Scientist: The target is a HipA N-terminal domain-containing protein from Cytophagales, possibly just one domain of it: MLSVLKGLFKEPLGMARTKTQVQSHEKFELGYKELEIGTLTFKDGVWVFKYADEFKSQNEIQPMIDFPDTNKTYRSDELWPFFLSRIPGLSQPAVKELLRKEKINEEDEAALLKRFGKTSITSPFTLVPEMA

The starting design is a 77-residue minibinder: QEEDLSEEDLEKARRLQERLYLHMQQHYPIFMKEQSESGGGSSESDPFDFEEFKQRFEDEAEPVVERFLRRRLRRRQ

Computed backbone of the complex, before any changes:
């Protein structure tokens, strides 16, 4: 209980606040050119990924490593690595300044994904947030 | 700080990094096909030679692994 409790639960790493976003609802469409691959949603602290019917009916693009079964609905309280890799290093000064200017909470992965996750330098897939 | 990371946590970090690498390897042929289909520049403008692709992997994967390890340190108090 020494120094650890104070630093960890208040640290910008966000451990204590991960589940306070139960009102948050975000939906993203993952696509490649004209092909809809699937949808990613965040609701009540749970991430859900599901392939689109269009993706299931083609065989040019293989299922993603995190989601090998195209008929399964995937659920997790943690965002999968494929999507996490679209969020830049938050310790970078330019990123910190942008987060401050736009009032984005660095512990809010859904907001970070919405701001940064549309494109990637390692995947041609686009992740487009749906506007309400 | 790093002394508090278990061998299990380090192993999980290695598997996370490997999974990210596999994602990038899976998508590399899609980039190559996309470049080829754009018609004119695929042979000379192949932007994904191995060394550049490796650098892109490191740029995008490092933050993910770092964030994972930070979460593990927080849990260990």
């Amino acid at each position: 209980m020494l120094s650890v409790l104070k630093g960890l639960f208040k640290e910008p790493l966000g451990m204590a606040r991960t589940k306070t976003q139960v009102q948050s609802h975000e939906k993203f469409e993952l696509g490649y050119k004209e092909l809809e691959i699937g949808t990613l949603t965040f609701k009540d602290g749970v991430w859900v990924f599901k392939y689109a019917d269009e993706f299931k009916s083609q065989n040019e693009i293989q299922p993603m490593i995190d989601f090998p079964d195209t008929n399964k609905t995937y659920r997790s309280d943690e965002l999968w690595p494929f999507f996490l890799s679209r969020i830049p290093g938050l310790s970078q000064p330019a990123v910190k300044e942008l987060l401050r200017k736009e009032k984005i909470n660095e512990e809010d992965e859904a907001a970070l994904l919405k701001r940064f996750g549309k494109t990637s330098i390692t995947s041609p897939f686009t992740l487009v947030p749906e506007m309400a | 700080q790093e002394e508090d990371l278990s061998e299990e946590d380090l192993e999980k970090a290695r598997r996370l990094q490997e999974r990210l690498y596999l994602h990038m390897q899976q998508h590399y042929p899609i980039f190559m096909k996309e470049q080829s289909e754009s018609g004119g520049g695929s042979s000379e403008s192949d932007p994904f030679d191995f060394e550049e692709f490796k650098q892109r992997f490191e740029d995008e994967a490092e933050p993910v692994v770092e964030r994972f390890l930070r979460r593990r340190l927080r849990r260990r108090q």

How does it sit?

Colleague: It lays two helices against a surface made largely of loops. The first runs from target P81 and F82 past I65 and D66 to Y32 and the T122 to F125 stretch. The second meets target S120 to T122, L84, S85, P88, G89 and E109. All structures and outcomes here are model predictions, not experimental results.

Scientist: The first design combines R19I, E34F, E37D and R70W. R19 forms a salt bridge with target D66 and rests on P81, E34 lies against target Y32 and K33, and the others have no steady contact. Is this bad news for binding?

Colleague: Yes, very bad news in the prediction, with no reliable pose. Isoleucine cannot make the salt bridge, which may matter, but the replacements are not tested separately.

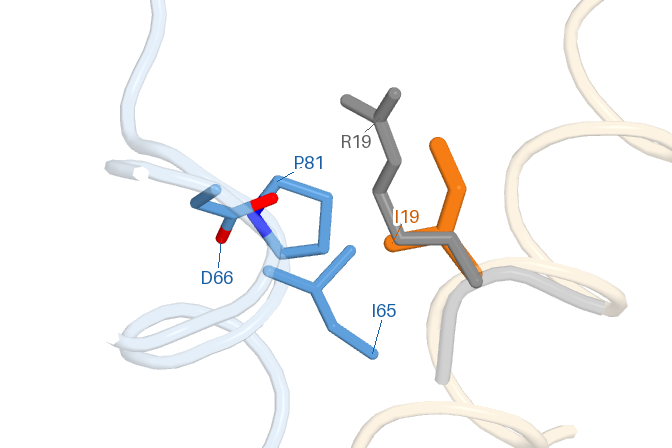
Binder R19I near target I65, D66 and P81, with the old side chain gray, the new one orange and target residues blue. Here and below, any dashes link polar atoms that lie close in one sampled model; the text follows the consensus of the predictions, so the two can differ.

Scientist: Binder F31 packs against target T122, S123 and P124, while R56 touches target I121 and hydrogen-bonds to its backbone. Is F31E with R56Q an upgrade?

Colleague: No, a large predicted downgrade, and the binder cannot be placed with confidence. Putting a charge where an aromatic ring covers the loop is a plausible cause, though R56Q could contribute.

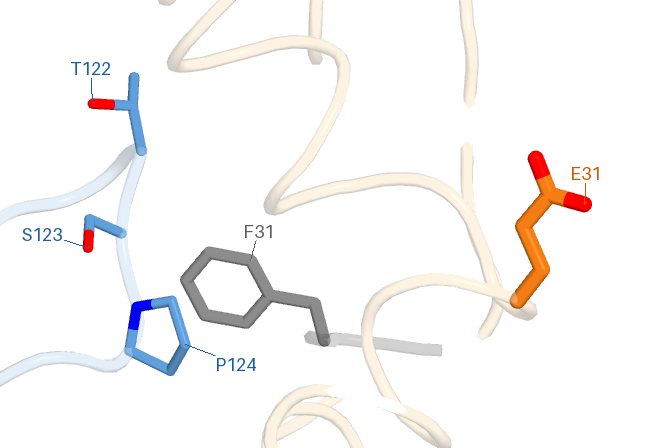
F31E laid onto the earlier pose, beside target T122, S123 and P124.

Scientist: Next come L16R, Q26M, E34S and D59E. On the target, L16 touches P81, Q26 touches I65 and hydrogen-bonds to the P63 backbone, E34 meets Y32 and K33, and D59 grazes I121. Keep, cut, or indifferent?

Colleague: Cut; predicted binding worsens sharply and the pose is uncertain. Methionine cannot replace glutamine's hydrogen bond, and arginine puts charge by a proline ring. Either could hurt.

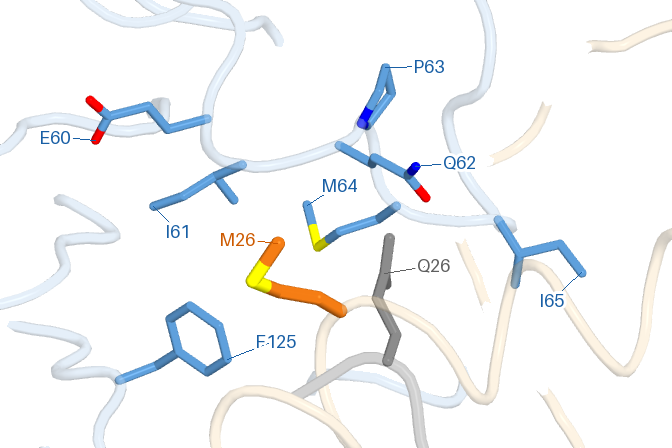
Q26M beside target E60 through I65 and F125.

Scientist: Binder L73 has no steady target contact. What does L73R do to binding?

Colleague: It greatly weakens predicted binding, leaving no dependable pose. The contacts don't explain it; perhaps leucine supports the binder's own fold.

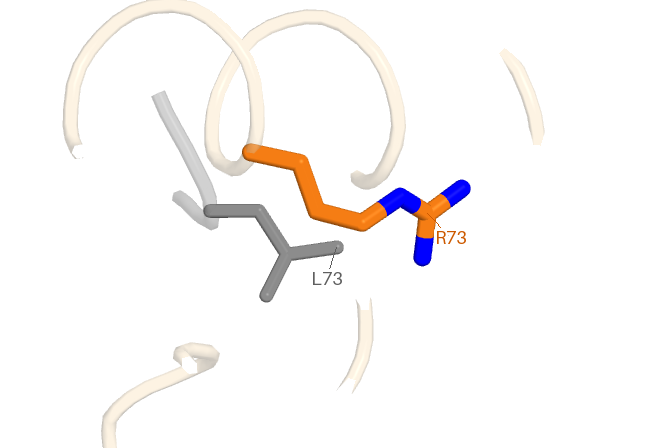
L73R, with no target residue close enough to draw.

Scientist: Binder E60 lies along target S120 to T122, hydrogen-bonding to S120, T122 and the I121 backbone. Is E60P enhancing, neutral, or detrimental for affinity?

Colleague: Strongly detrimental, as modelled, with no settled placement. Proline removes the carboxylate that accepts those bonds and probably distorts the helix too.

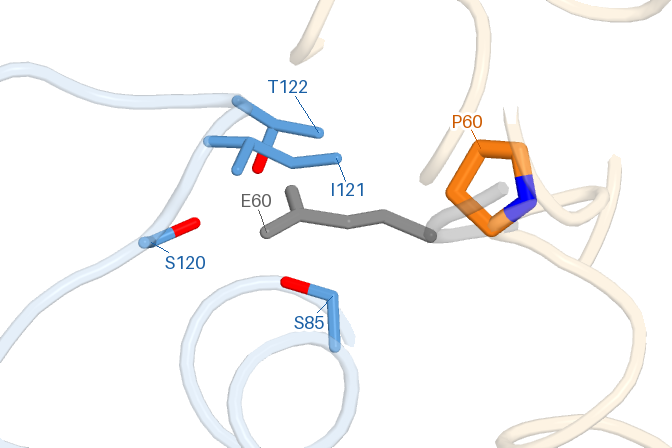
E60P beside target S85, S120, I121 and T122.

Scientist: Binder Q77, the last residue, makes no lasting target contact. Is Q77I bad news?

Colleague: Yes, predicted binding is worse. Isoleucine finds no steady partner either, so the interface offers no explanation.

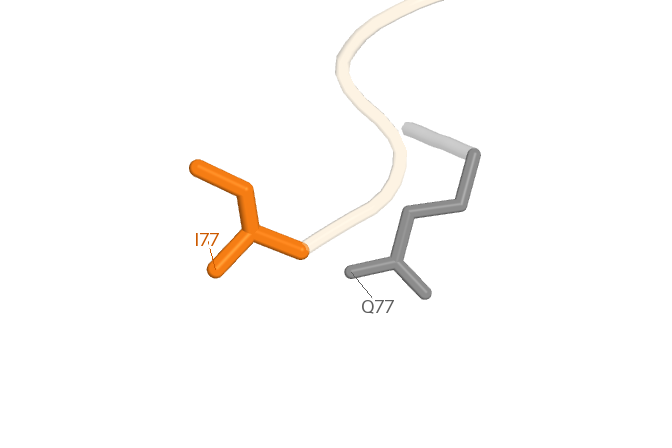
Q77I with the old binder laid onto the new pose, and no target residue near enough to draw.

Scientist: Is E34T with E60K an upgrade? E34 sits on target Y32 and K33, and E60 bonds to the target's S120 to T122 loop.

Colleague: No, a steep computed downgrade, without a trustworthy pose. Lysine reverses the charge and cannot accept hydrogen bonds, so I suspect it, but E34T is not cleared.

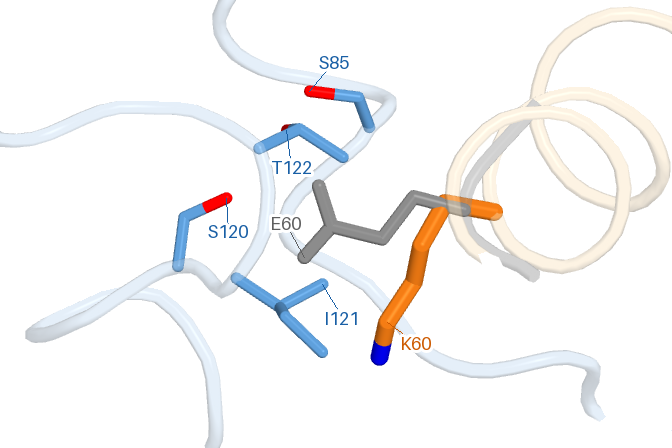
E60K beside target S85, S120, I121 and T122.

Scientist: Give me a call on F31R, R56G, E60D and R71D. The old residues at 31, 56 and 60 all contact the target's S120 to P124 stretch, and R71 pairs with target E109.

Colleague: Cut; expected binding falls a long way, and no clear pose emerges. The aromatic ring goes, glycine may loosen the helix, and D71 could repel target E109. The blame can't be divided.

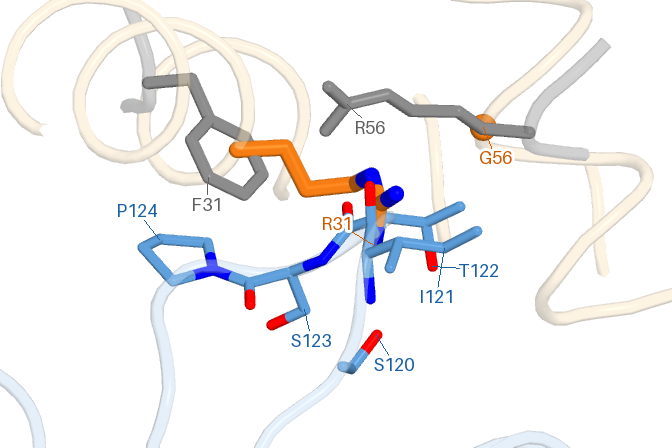
F31R and R56G laid onto the earlier pose, beside target S120 through P124.

Scientist: What do R19P and E60L do? R19 contacts target D66 and P81, and E60 holds target S120 to T122.

Colleague: They weaken predicted binding severely, and the placement is unreliable. Both remove polar links, and proline may also kink the first helix.

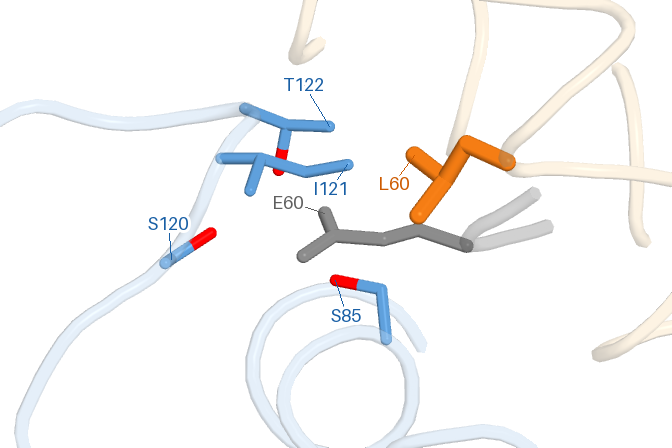
E60L beside target S85, S120, I121 and T122.

Scientist: Binder H23 nestles against target M64, I65, D66 and F82, with a hydrogen bond to D66. How would you classify H23N?

Colleague: Enhancing, by prediction, so it becomes the incumbent. N23 keeps the bond to target D66 and the contact with F82, while binder H27 loses its bond to target S123 and its contact with P124. The gain comes with fewer contacts, so perhaps the histidine ring fits this pocket awkwardly.

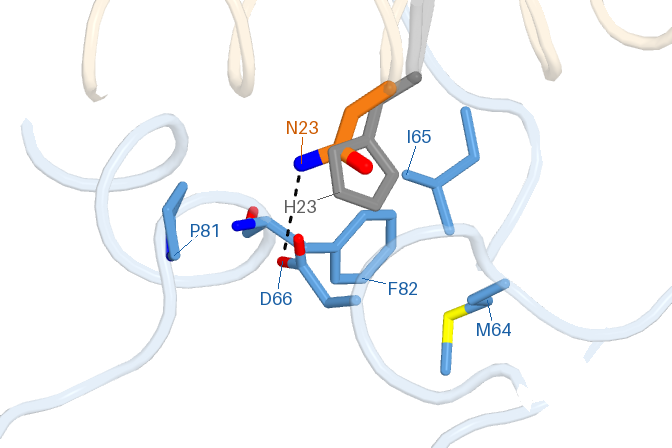
H23N beside target M64, I65, D66, P81 and F82.

Scientist: On that incumbent, are P29Q and R56D bad news? P29 has no steady target contact, and R56 touches target I121 and bonds to its backbone.

Colleague: No, good news for predicted binding, and both carry forward. D56 still touches target I121 without the bond, and Q29 has no steady partner. Binder L22 gains target I65, and H27 gains P124 and a bond to the T122 backbone. Binder N23 and Q26 lose bonds to target D66 and the I65 backbone, respectively, and M24 leaves T122. Removing a proline may let the helix settle, though neither replacement is isolated.

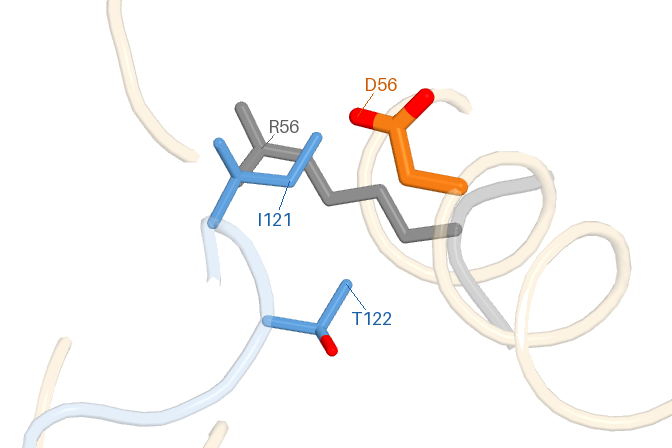
R56D beside target I121 and T122.

Scientist: Binder L16 and L20 rest on target P81, and L22 and N23 on target I65. Is the set L16W, L20F, L22V and N23W an upgrade?

Colleague: No, a major predicted downgrade, with no convincing pose. So many large rings may overcrowd this face of the helix.

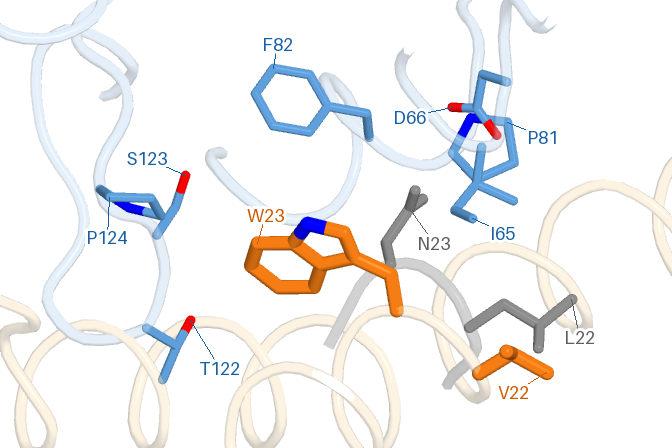
N23W and L22V laid onto the earlier pose, near target I65, D66, P81, F82 and T122 to P124.

Scientist: Keep or cut L16I with I30E? L16 meets target P81, and I30 sits among target Y32, P124 and F125.

Colleague: Cut; modelled binding is much worse. I16 only brushes target P81, and E30 only skims I61, Q62 and F125. Binder F31 loses target T122 and S123, and H27 trades its bond to the T122 backbone for one to S123. A carboxylate probably suits that nest of rings poorly, although I16 loses packing too.

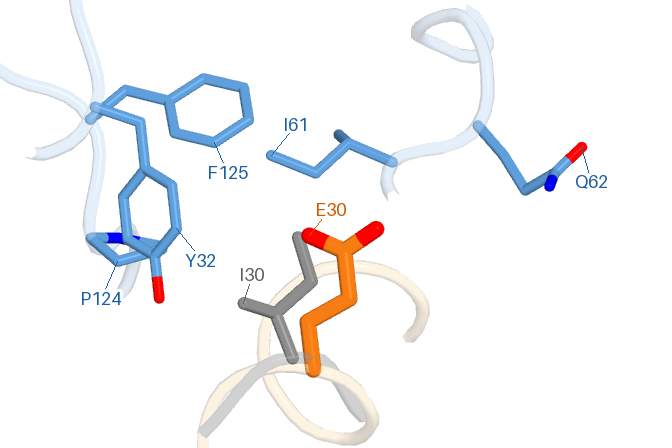
I30E beside target Y32, I61, Q62, P124 and F125.

Scientist: Binder F31 covers target T122 to P124, and R71 pairs with target E109. What do F31I and R71H do?

Colleague: They weaken predicted binding. I31 reaches only target P124, H71 has no steady contact, and binder F57 comes off target T122. Hydrophobicity alone may not replace the ring's breadth, but the lost salt bridge could also count.

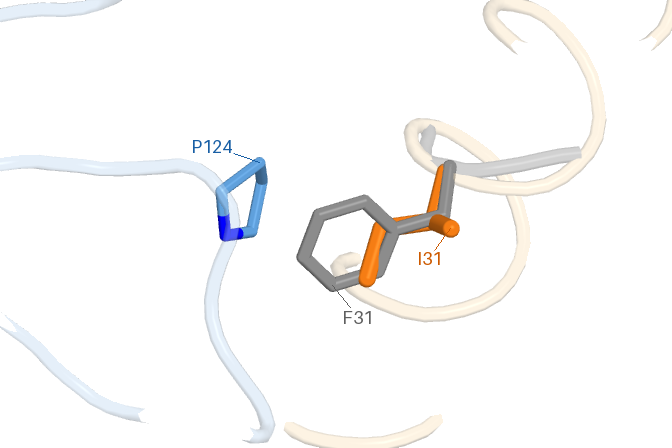
F31I beside target P124, with the old binder laid onto the new pose.

Scientist: Binder F53 leans on target T122 in the incumbent. How does F53L classify?

Colleague: Detrimental to computed affinity. L53 no longer holds a target contact, and binder R72 loses its salt bridge with target E78. Leucine seems too short for the ring's job.

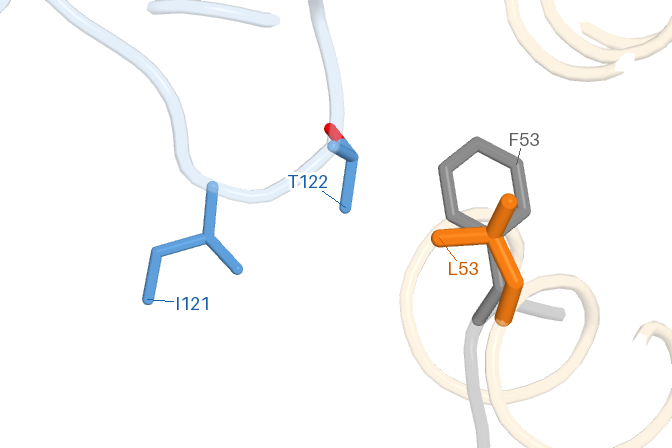
F53L beside target I121 and T122.

Scientist: Now N23M, H27N, Q35S and E60D. On the target, N23 touches I65, and H27 touches F82, S123 and P124 and bonds to the T122 backbone. E60 bonds to S120 and T122, and Q35 has no steady contact. Bad news?

Colleague: No, good news in the prediction, and this is the new incumbent. M23 packs against target P81 and F82. N27 keeps the backbone bond and the P124 contact, D60 keeps the T122 bond, and S35 stays free. Binder V64 gains target P81 as R19 and L20 leave it. Flexible, nonpolar methionine plausibly suits those rings, but the credit belongs to the set. It also shows that E60D, seen earlier in a losing design, can be tolerated.

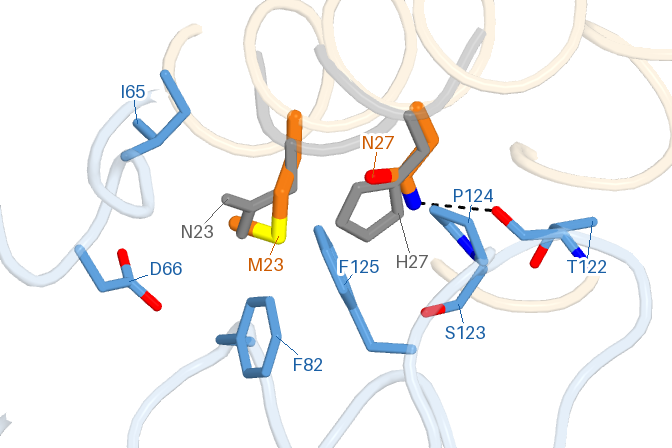
H27N and N23M near target I65, D66, F82 and T122 through F125.

Scientist: Is L22F, F53N, P63L and R72Y an upgrade? The old residues contact target I65, T122, the P88 and G89 pair, and E78, respectively.

Colleague: No, a heavy predicted downgrade, with the pose in doubt. Losing the F53 ring fits the leucine result, but the lost salt bridge or added bulk may contribute.

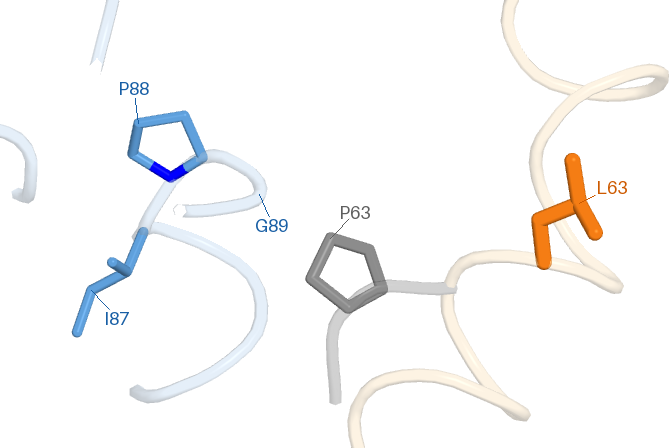
P63L laid onto the earlier pose, beside target I87, P88 and G89.

Scientist: Binder K33 has no steady target partner. Your call on K33R?

Colleague: Indifferent; predicted binding is about flat, and the incumbent stays. R33 hydrogen-bonds to the backbone of target E60, but a bond at the exposed rim may gain little over bonding to water.

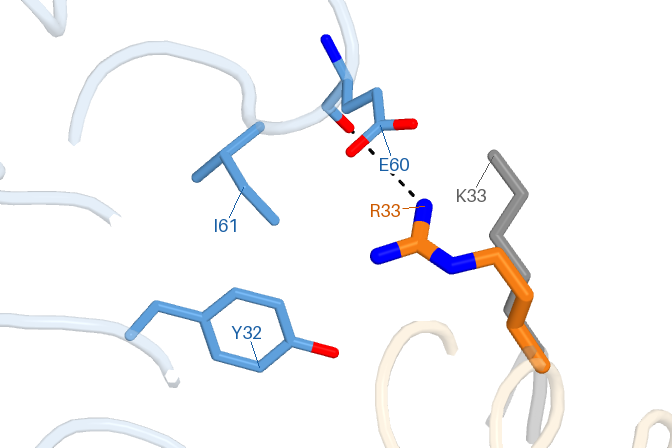
K33R near target Y32, E60 and I61.

Scientist: What about I30V, F57A, R67L and R71F? On the target, I30 contacts Y32, P124 and F125, F57 meets T122, R67 meets L84, and R71 now pairs with E78.

Colleague: They weaken expected binding drastically, and no pose is credible. Shrinking two packing residues while removing a salt bridge probably strips too much support.

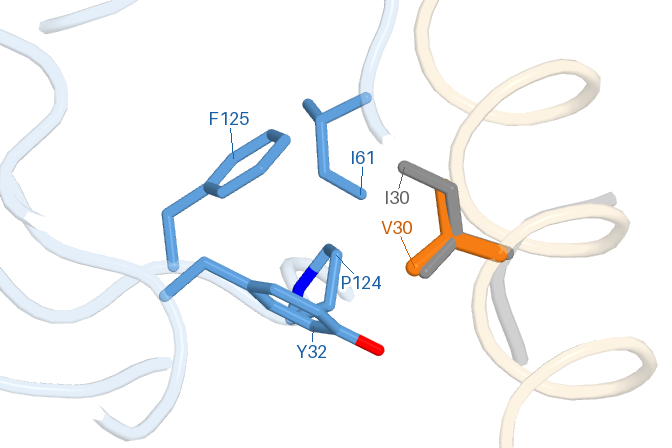
I30V laid onto the earlier pose, beside target Y32, I61, P124 and F125.

Scientist: Which design is best overall?

Colleague: The incumbent carrying H23M, H27N, P29Q, Q35S, R56D and E60D. It has a confidently modelled interface and is predicted to bind far better than the start: QEEDLSEEDLEKARRLQERLYLMMQQNYQIFMKESSESGGGSSESDPFDFEEFKQDFEDDAEPVVERFLRRRLRRRQ

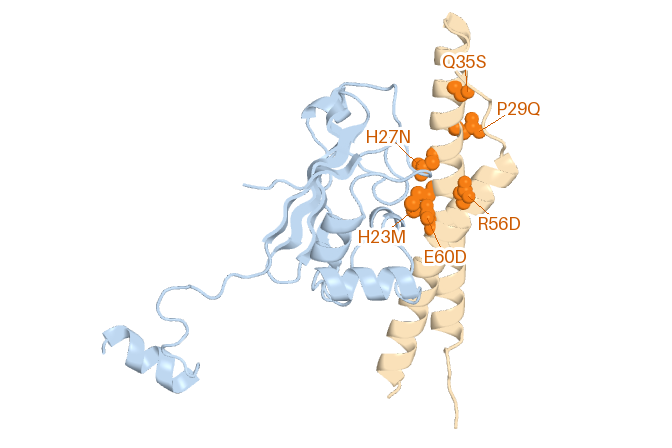
The final complex, with the target pale blue, the binder pale orange and side chains that differ from the start as orange spheres.

Scientist: So what does this target want from a binder?

Colleague: The predictions favor close packing and hydrogen bonds around its T122 to F125 loop. That means phenylalanines at binder 31, 53 and 57, isoleucine at 30 against target Y32, P124 and F125, and N27 and an acidic residue at 60 bonding to target T122.

They also favor nonpolar L16, M23 and V64 around target P81, with M23 reaching F82. Binder L22 and Q26 cover target I65, Q26 bonds to the target's P63 backbone, and binder P63 meets target P88 and G89. At the edges, binder R19 pairs with target D66, R71 and R72 with E78, and R74 with E107.

They disfavor charges at binder 30 and 31, a smaller residue at 53, bulky rings crowded around target P81, and proline, lysine or leucine at 60. Much of that rests on combined replacements, so individual roles remain inferences. Even positions without target contacts need care, as L73R shows.